# Stepwise changes to a minibinder against a MerR family regulator

The target was a MerR family DNA-binding transcriptional regulator from Alphaproteobacteria.

Target sequence: MTTKMTIEPEQQFSITELSAMFNLTPRALRFYETKQLISPQRIGSRRVYSKRDKGRLALVVLGKNVGFSLDEIKEMLDLYDLRDGQKTQLKLTSKKFRAQIQKLVEQKKQIQNAIEQLSHLCDQVENAIDGRDGPVKLTETTSAR

Starting binder: DVANMSPEDRAFLLQVNKTFLNIVKIKYDLTKQFGEGDEEAEKELERLDAARAGFERDIALLQ

Co-folded model of the target and the binder:
Amino acid sequence: MTTKMTIEPEQQFSITELSAMFNLTPRALRFYETKQLISPQRIGSRRVYSKRDKGRLALVVLGKNVGFSLDEIKEMLDLYDLRDGQKTQLKLTSKKFRAQIQKLVEQKKQIQNAIEQLSHLCDQVENAIDGRDGPVKLTETTSAR
Amino acid sequence: DVANMSPEDRAFLLQVNKTFLNIVKIKYDLTKQFGEGDEEAEKELERLDAARAGFERDIALLQ
Repeated sequence: MTTKMTIEPEQQFSITELSAMFNLTPRALRFYETKQLISPQRIGSRRVYSKRDKGRLALVVLGKNVGFSLDEIKEMLDLYDLRDGQKTQLKLTSKKFRAQIQKLVEQKKQIQNAIEQLSHLCDQVENAIDGRDGPVKLTETTSAR
Repeated sequence: DVANMSPEDRAFLLQVNKTFLNIVKIKYDLTKQFGEGDEEAEKELERLDAARAGFERDIALLQ
């Protein structure tokens, strides 16, 4: 019997269930445990993950997708666990987000420059194949900017 | 081998190696940043570091 449940979310998850849910390996989950991002309980020989662990893991995946280090993610997660809602902690989080946006903008610029350089090299190789327009000139790329 | 190259061919190969070195460095930084804790990313960092060393060696030879 398969129904779309409106019941409570599961309180406990296995390593296999969380791995599948977030498309992660069990090794990744164990590594996040060593980084104190998640804290499963041990029941016998099994790791048992809580709803809190699932929520923290979702935020870990989000933070990694936007390029935060695991240490940065842990710092932000631990701030939200403290339940104090202080303006200083929100301002710190906002500062970290804005810094990360700038880092991503700079990385995008570097990728765009690399694409342009490779495109110029492709053109030069293709011209040489077509009958020798000559090798790459050292100053050619200044006009392409 | 390098001694037998025209100045134009040397300049072209130097530009090629510098371009790929830059690409490898960008890919390394992104792989490290976004792949922290991922086993496949760790393997890729090793491959990229070897590629970086190779391009740096070739650049030194072409200069």

Every structure and every verdict on binding below came from a prediction of the interface, not from measurement.

## Step 1: p.Ile26Val and p.Glu39Ile

Ile26, in the binder's first helix, rested against target Gln110, and Glu39, in the second, against target Arg27. Computed binding went down steeply, and the starting design remained the incumbent. The variant had no reliable pose, so shortening one side chain could not be separated from neutralizing the other.

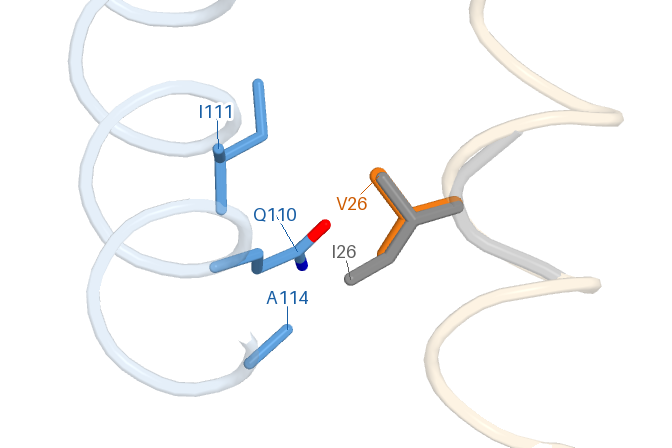
p.Ile26Val overlaid on the earlier pose, with the old side chain gray, the new one orange, and target Gln110, Ile111 and Ala114 blue. Dashes in these pictures mark polar contacts in a single prediction; the text counts only contacts that most of the models share.

## Step 2: p.Glu36Thr

In the binder's loop, Glu36 touched target Leu70 and hydrogen-bonded to its backbone, while its own backbone bonded to target Lys64. The change was computed to be highly unfavorable, leaving the binder's position uncertain. Threonine may have been too short to reach Leu70.

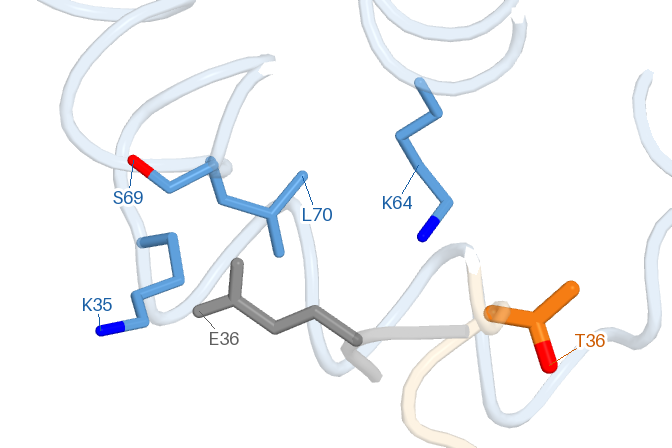
p.Glu36Thr overlaid on the earlier pose, near target Lys64 and Leu70.

## Step 3: p.Phe34Thr

Binder Phe34 lay against target Asn65, Val66, Gly67 and Leu104, with a backbone hydrogen bond to Lys64. Predicted affinity was lower. No dependable pose emerged, perhaps because threonine could not cover the surface the ring had occupied.

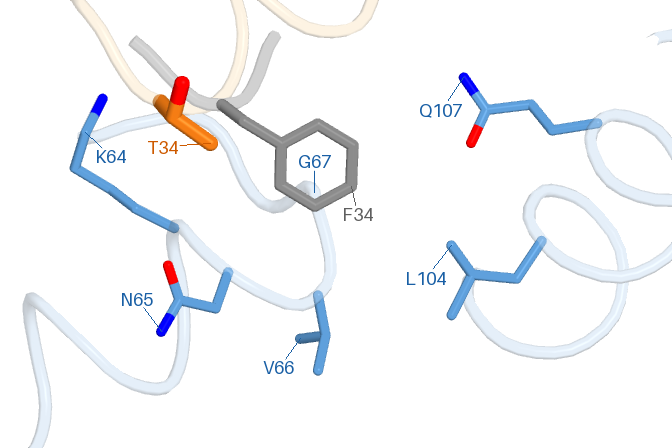
p.Phe34Thr beside target Asn65, Val66, Gly67 and Leu104.

## Step 4: p.Glu39Pro

Proline replaced the binder glutamate that leaned on target Arg27. The modelled interface deteriorated badly, and the binder could not be placed with confidence. Losing the acid near arginine, or constraining the second helix's backbone, could have been responsible.

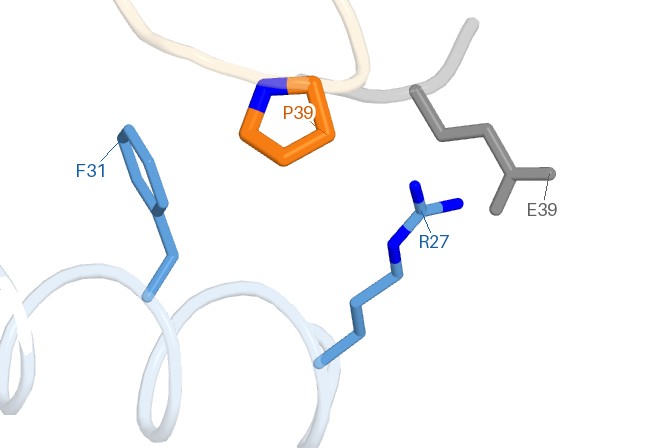
p.Glu39Pro with target Arg27 and Phe31.

## Step 5: p.Ile26Tyr

Binder Ile26, the neighbor of target Gln110, became an aromatic residue. This variant was expected to be a much weaker binder. The ring may have been too bulky, though there was no trustworthy pose to check.

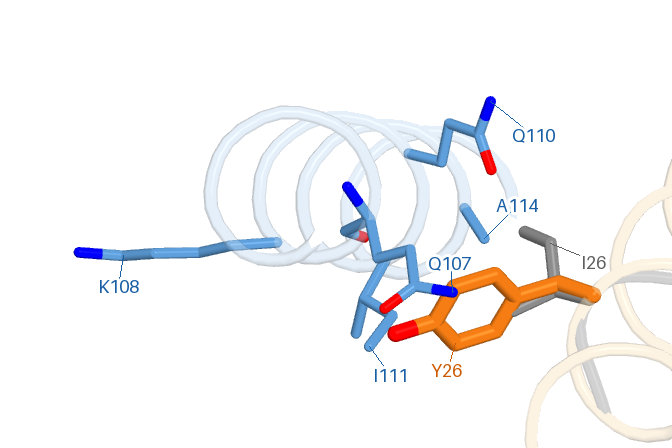
p.Ile26Tyr overlaid on the earlier pose, near target Gln110 and Ile111.

## Step 6: p.Phe34Asp

A small acid replaced the binder ring that covered target Asn65 to Gly67 and Leu104. Computed binding dropped sharply, with no credible pose. As with threonine, nonpolar contact was probably lost, and burying a charge may have added to the cost.

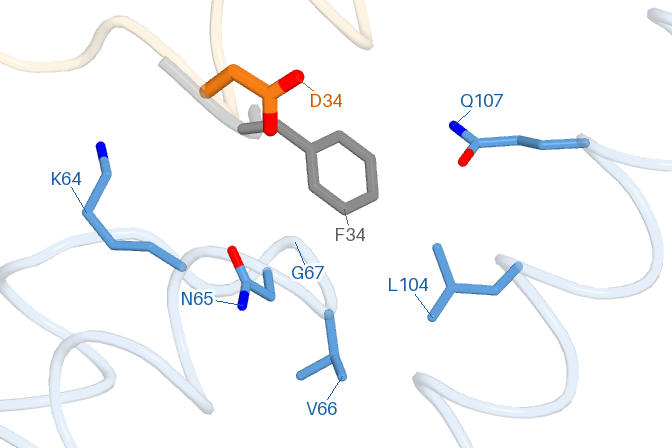
p.Phe34Asp beside target Val66, Gly67 and Leu104.

## Step 7: p.Glu36Gln

Binder Glu36, hydrogen-bonded to target Lys64 and Leu70, became its neutral amide. Predicted affinity was far lower, and the pose was uncertain. Since glutamine has about the same reach, the negative charge, absent from threonine too, probably mattered.

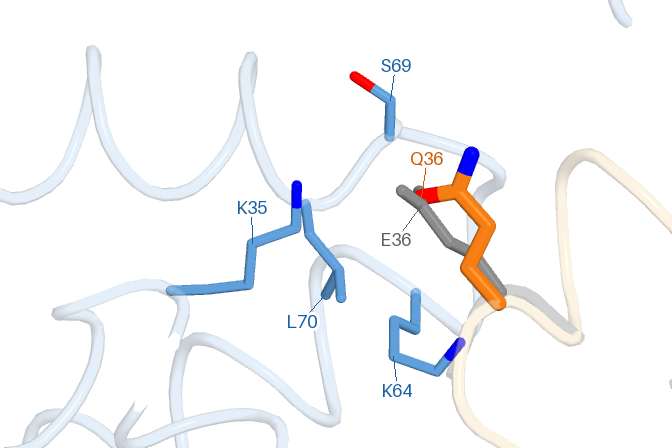
p.Glu36Gln overlaid on the earlier pose, near target Lys35, Lys64 and Leu70.

## Step 8: p.Phe20Met

Phe20, in the binder's first helix, pressed against target Leu118. The modelled interface improved, and this variant became the incumbent. Met20 only grazed Leu118, so added contact did not explain the gain; a flexible side chain may have let the helices settle together better.

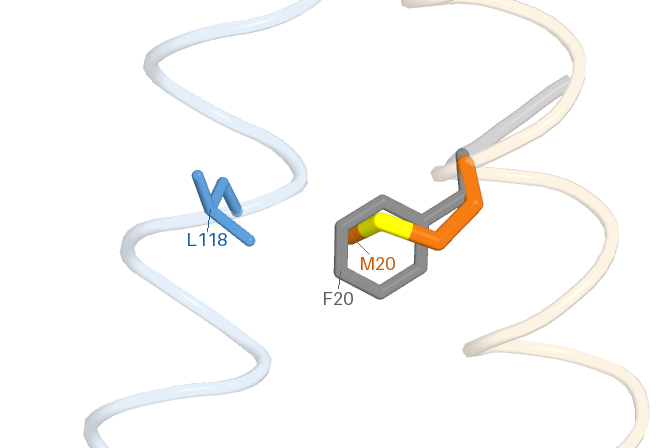
p.Phe20Met opposite target Leu118.

## Step 9: p.Leu30Tyr and p.Glu39Phe

In the incumbent, Leu30 contacted target Gln107 and Ile111, and Glu39 formed a salt bridge with target Arg27. Together the changes were computed to be unfavorable. Both rings kept the same neighbors, but the salt bridge was gone. That loss was a plausible cause, although crowding by Tyr30 could not be excluded.

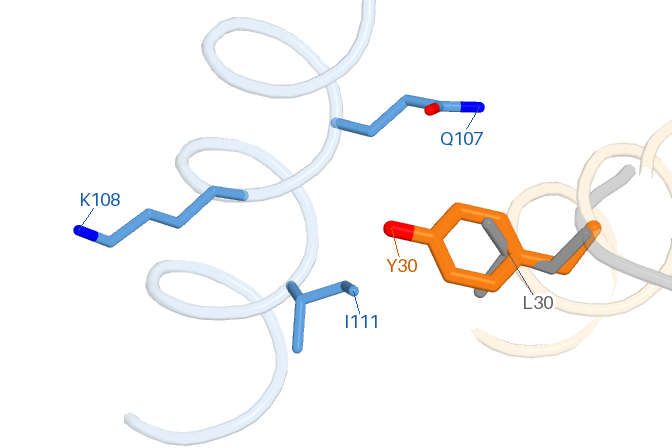
p.Leu30Tyr with target Gln107, Lys108 and Ile111.

## Step 10: p.Asp9Trp and p.Phe55Tyr

Binder Asp9 brushed target Pro135, Val136 and Lys137, while Phe55, in the second helix, had no lasting target contact. Computed binding went up, and both changes entered the incumbent. Trp9 rested on Val136, and Tyr55 stayed clear of the target. The new nonpolar contact or the removal of an acid may have helped, but neither change was tested alone.

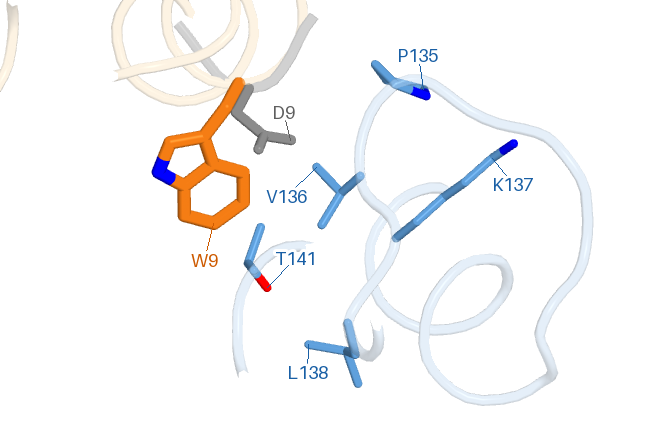
p.Asp9Trp near target Pro135, Val136 and Lys137.

## Step 11: p.Gly37Tyr

Gly37, in the binder's loop, made only glancing contact with target Ala28 and Phe31. The modelled interface deteriorated severely. Tyr37 reached target Phe31 and Leu70, and binder Gln33 gained a backbone hydrogen bond to target Lys64. However, binder Glu36 lost its hydrogen bonds and binder Leu30 left target Ile111, suggesting that the ring displaced more valuable interactions.

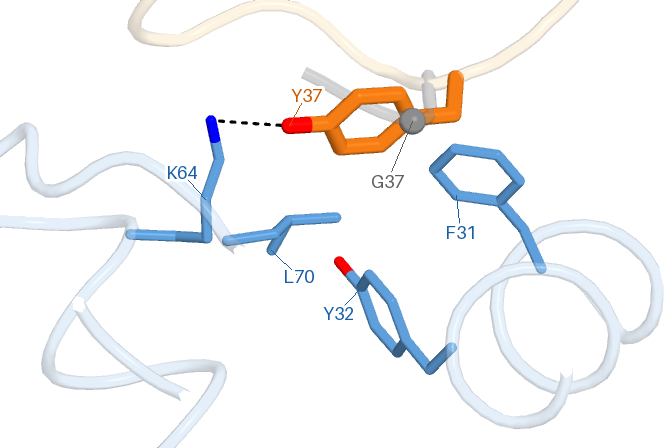
p.Gly37Tyr among target Phe31, Tyr32, Lys64 and Leu70.

## Step 12: p.Gly37Phe

The same glycine, near target Ala28 and Phe31, received a ring without the hydroxyl. Predicted affinity was much lower. Phe37 also met target Phe31 and Leu70, while the binder lost Leu30's contact with Ile111, Glu36's bond to Lys64 and Glu39's contact with Arg27. Bulk, or the loss of glycine's backbone freedom, seemed the shared problem.

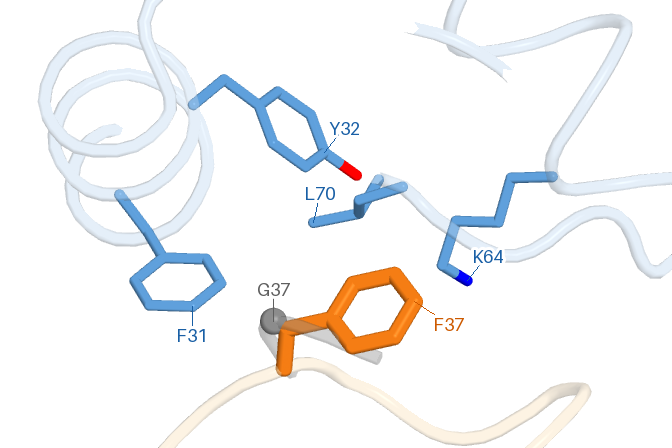
p.Gly37Phe beside target Phe31 and Leu70.

## Step 13: p.Phe34Ser and p.Gly35Asp

Binder Phe34 covered target Asn65 to Gly67, and the adjacent Gly35 skimmed target Lys64. The pair was computed to be strongly unfavorable and gave no reliable pose. Removing the ring had been costly before, but Asp35 could also have strained the loop.

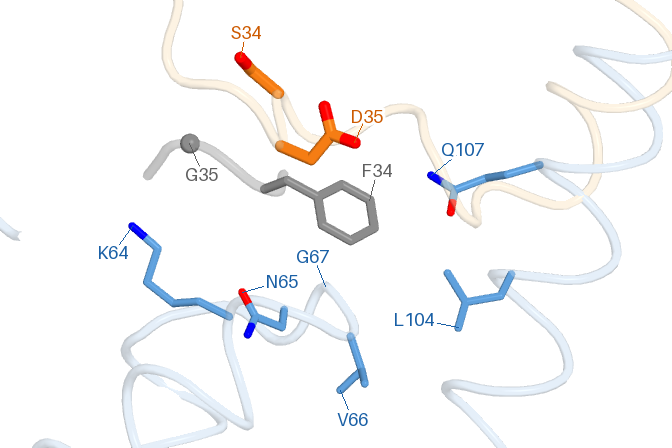
p.Phe34Ser and p.Gly35Asp overlaid on the earlier pose, near target Lys64 to Gly67.

## Step 14: p.Trp9Arg

Arginine replaced the binder tryptophan lying on target Val136. The result was expected to be a stronger binder and became the incumbent. Arg9 had no persistent target partner, so contacts did not explain the gain, though the tryptophan's packing appeared dispensable.

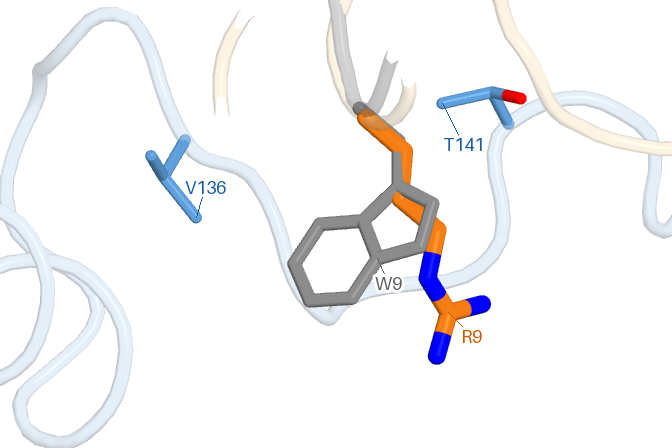
p.Trp9Arg with target Val136 and Thr141.

## Step 15: p.Asp49Glu

Asp49, in the binder's second helix, did not consistently touch the target. Computed binding was essentially unchanged, and the incumbent stayed. Glu49 found no partner either, as might be expected of a similar acid away from the interface.

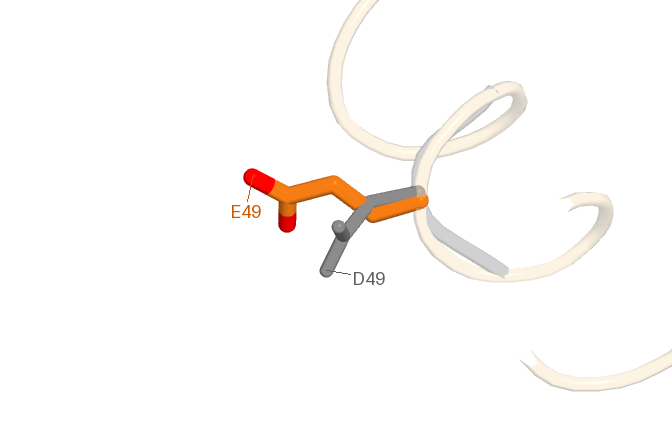
p.Asp49Glu, with no target residue close enough to draw.

## Step 16: p.Glu42Leu

Binder Glu42 formed a salt bridge with target Arg27. Predicted affinity held roughly level, and the change was not kept. Leu42 had no stable target contact, which suggested that this bridge contributed little.

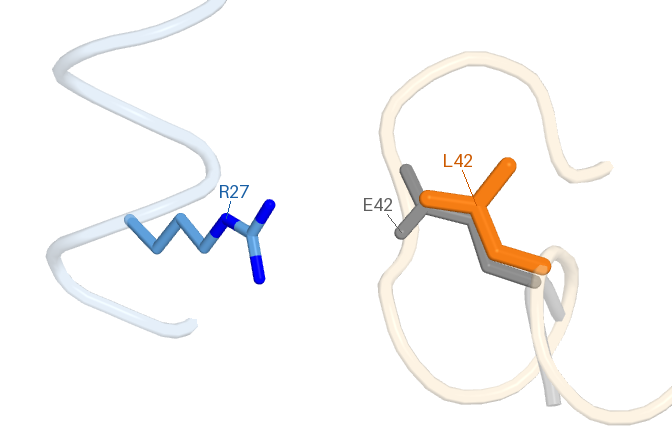
p.Glu42Leu near target Arg27.

## Step 17: p.Phe12Ser and p.Glu36Gln

Binder Phe12 nestled among target Leu121, Gln124, Val125 and Val136, while Glu36 bonded to target Lys64 and Leu70. Computed binding fell a long way. The pose shifted and Ser12 lost the ring's contacts, whereas Gln36 kept the glutamate's. Lost packing probably contributed, but p.Glu36Gln alone had been very costly in step 7, so either change could have been responsible.

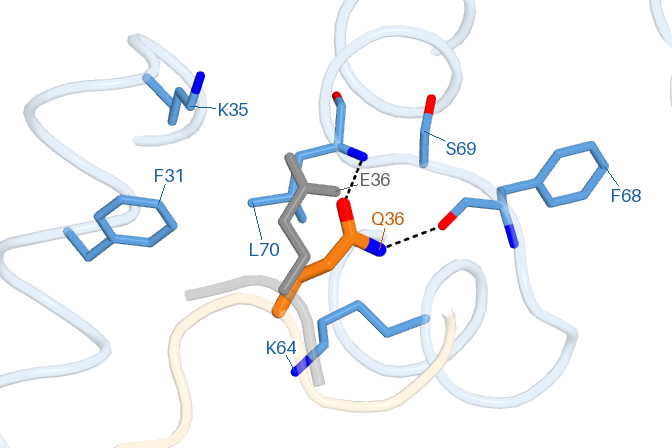
p.Glu36Gln with target Lys35, Lys64 and Leu70.

## Step 18: p.Thr19Pro

Thr19, midway along the binder's first helix, touched target Gln117 and Leu121. The variant was expected to be a far weaker binder. Pro19 kept Gln117 but lost Leu121, and binder Gln15 gained a hydrogen bond to target Gln124. Proline lacks the backbone hydrogen that helical bonding needs and probably distorted the helix.

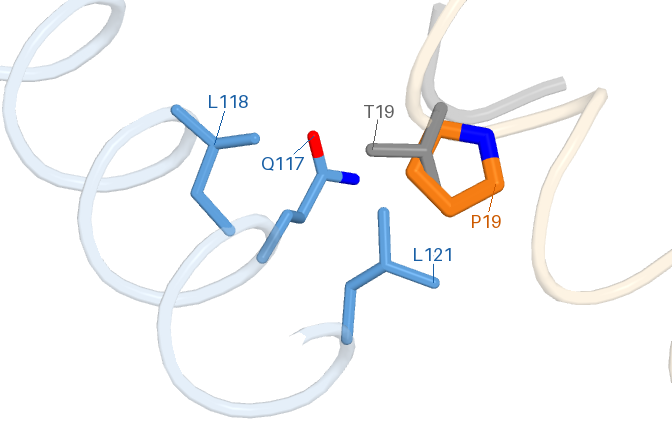
p.Thr19Pro opposite target Gln117, Leu118 and Leu121.

## Step 19: p.Gln15Ala and p.Val16Ala

Both binder residues sat against target Leu121. The modelled interface was about as good as before, and the incumbent was retained. Ala16 still contacted Leu121 while Ala15 hardly reached it, suggesting that neither larger side chain was essential.

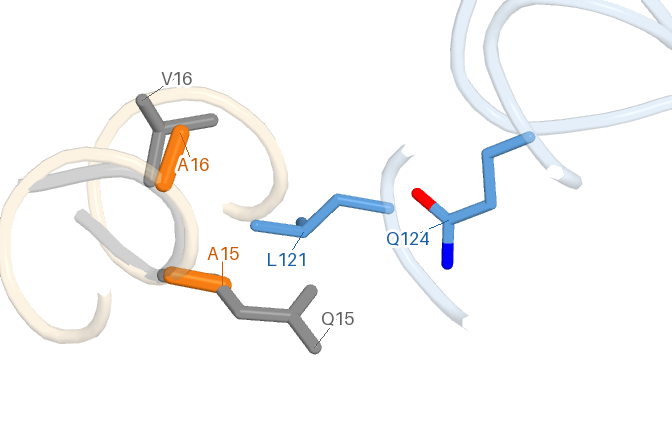
p.Gln15Ala and p.Val16Ala with target Leu121 and Gln124.

## The resulting design

The best design overall came from step 14 and carried p.Asp9Arg, p.Phe20Met and p.Phe55Tyr. Its interface was modelled with confidence, and its predicted affinity was far higher than the starting design's.

Final binder: DVANMSPERRAFLLQVNKTMLNIVKIKYDLTKQFGEGDEEAEKELERLDAARAGYERDIALLQ

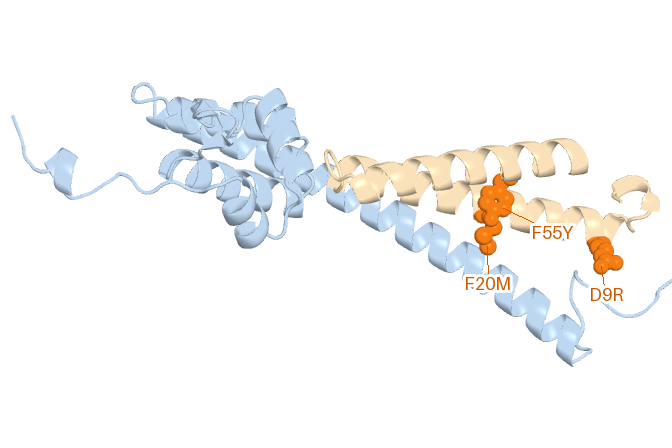
The final complex, with the target pale blue, the binder pale orange and side chains that differ from the start as orange spheres.

## What the predictions favored

The predictions favored an unbroken first binder helix lying along target Gln107 to Val125, with aromatic Phe12, Thr19 rather than proline, and aliphatic Ile26 and Leu30. The evidence for positions 12 and 30 came only from paired changes. Methionine was preferred to phenylalanine at 20, and arginine to tryptophan at 9, although both made less contact.

Against target Lys64 to Leu70, the models favored a binder with an aromatic ring at 34, glutamate at 36 and glycine at 37. Near target Arg27, binder Glu39 seemed worth keeping, though its only isolated replacement was proline. Binder positions 15, 16, 42 and 49 tolerated the substitutions tried.

The predictions argued against small polar residues at 34, neutral replacements at 36, rings at 26 or 37, and proline at 19 or 39.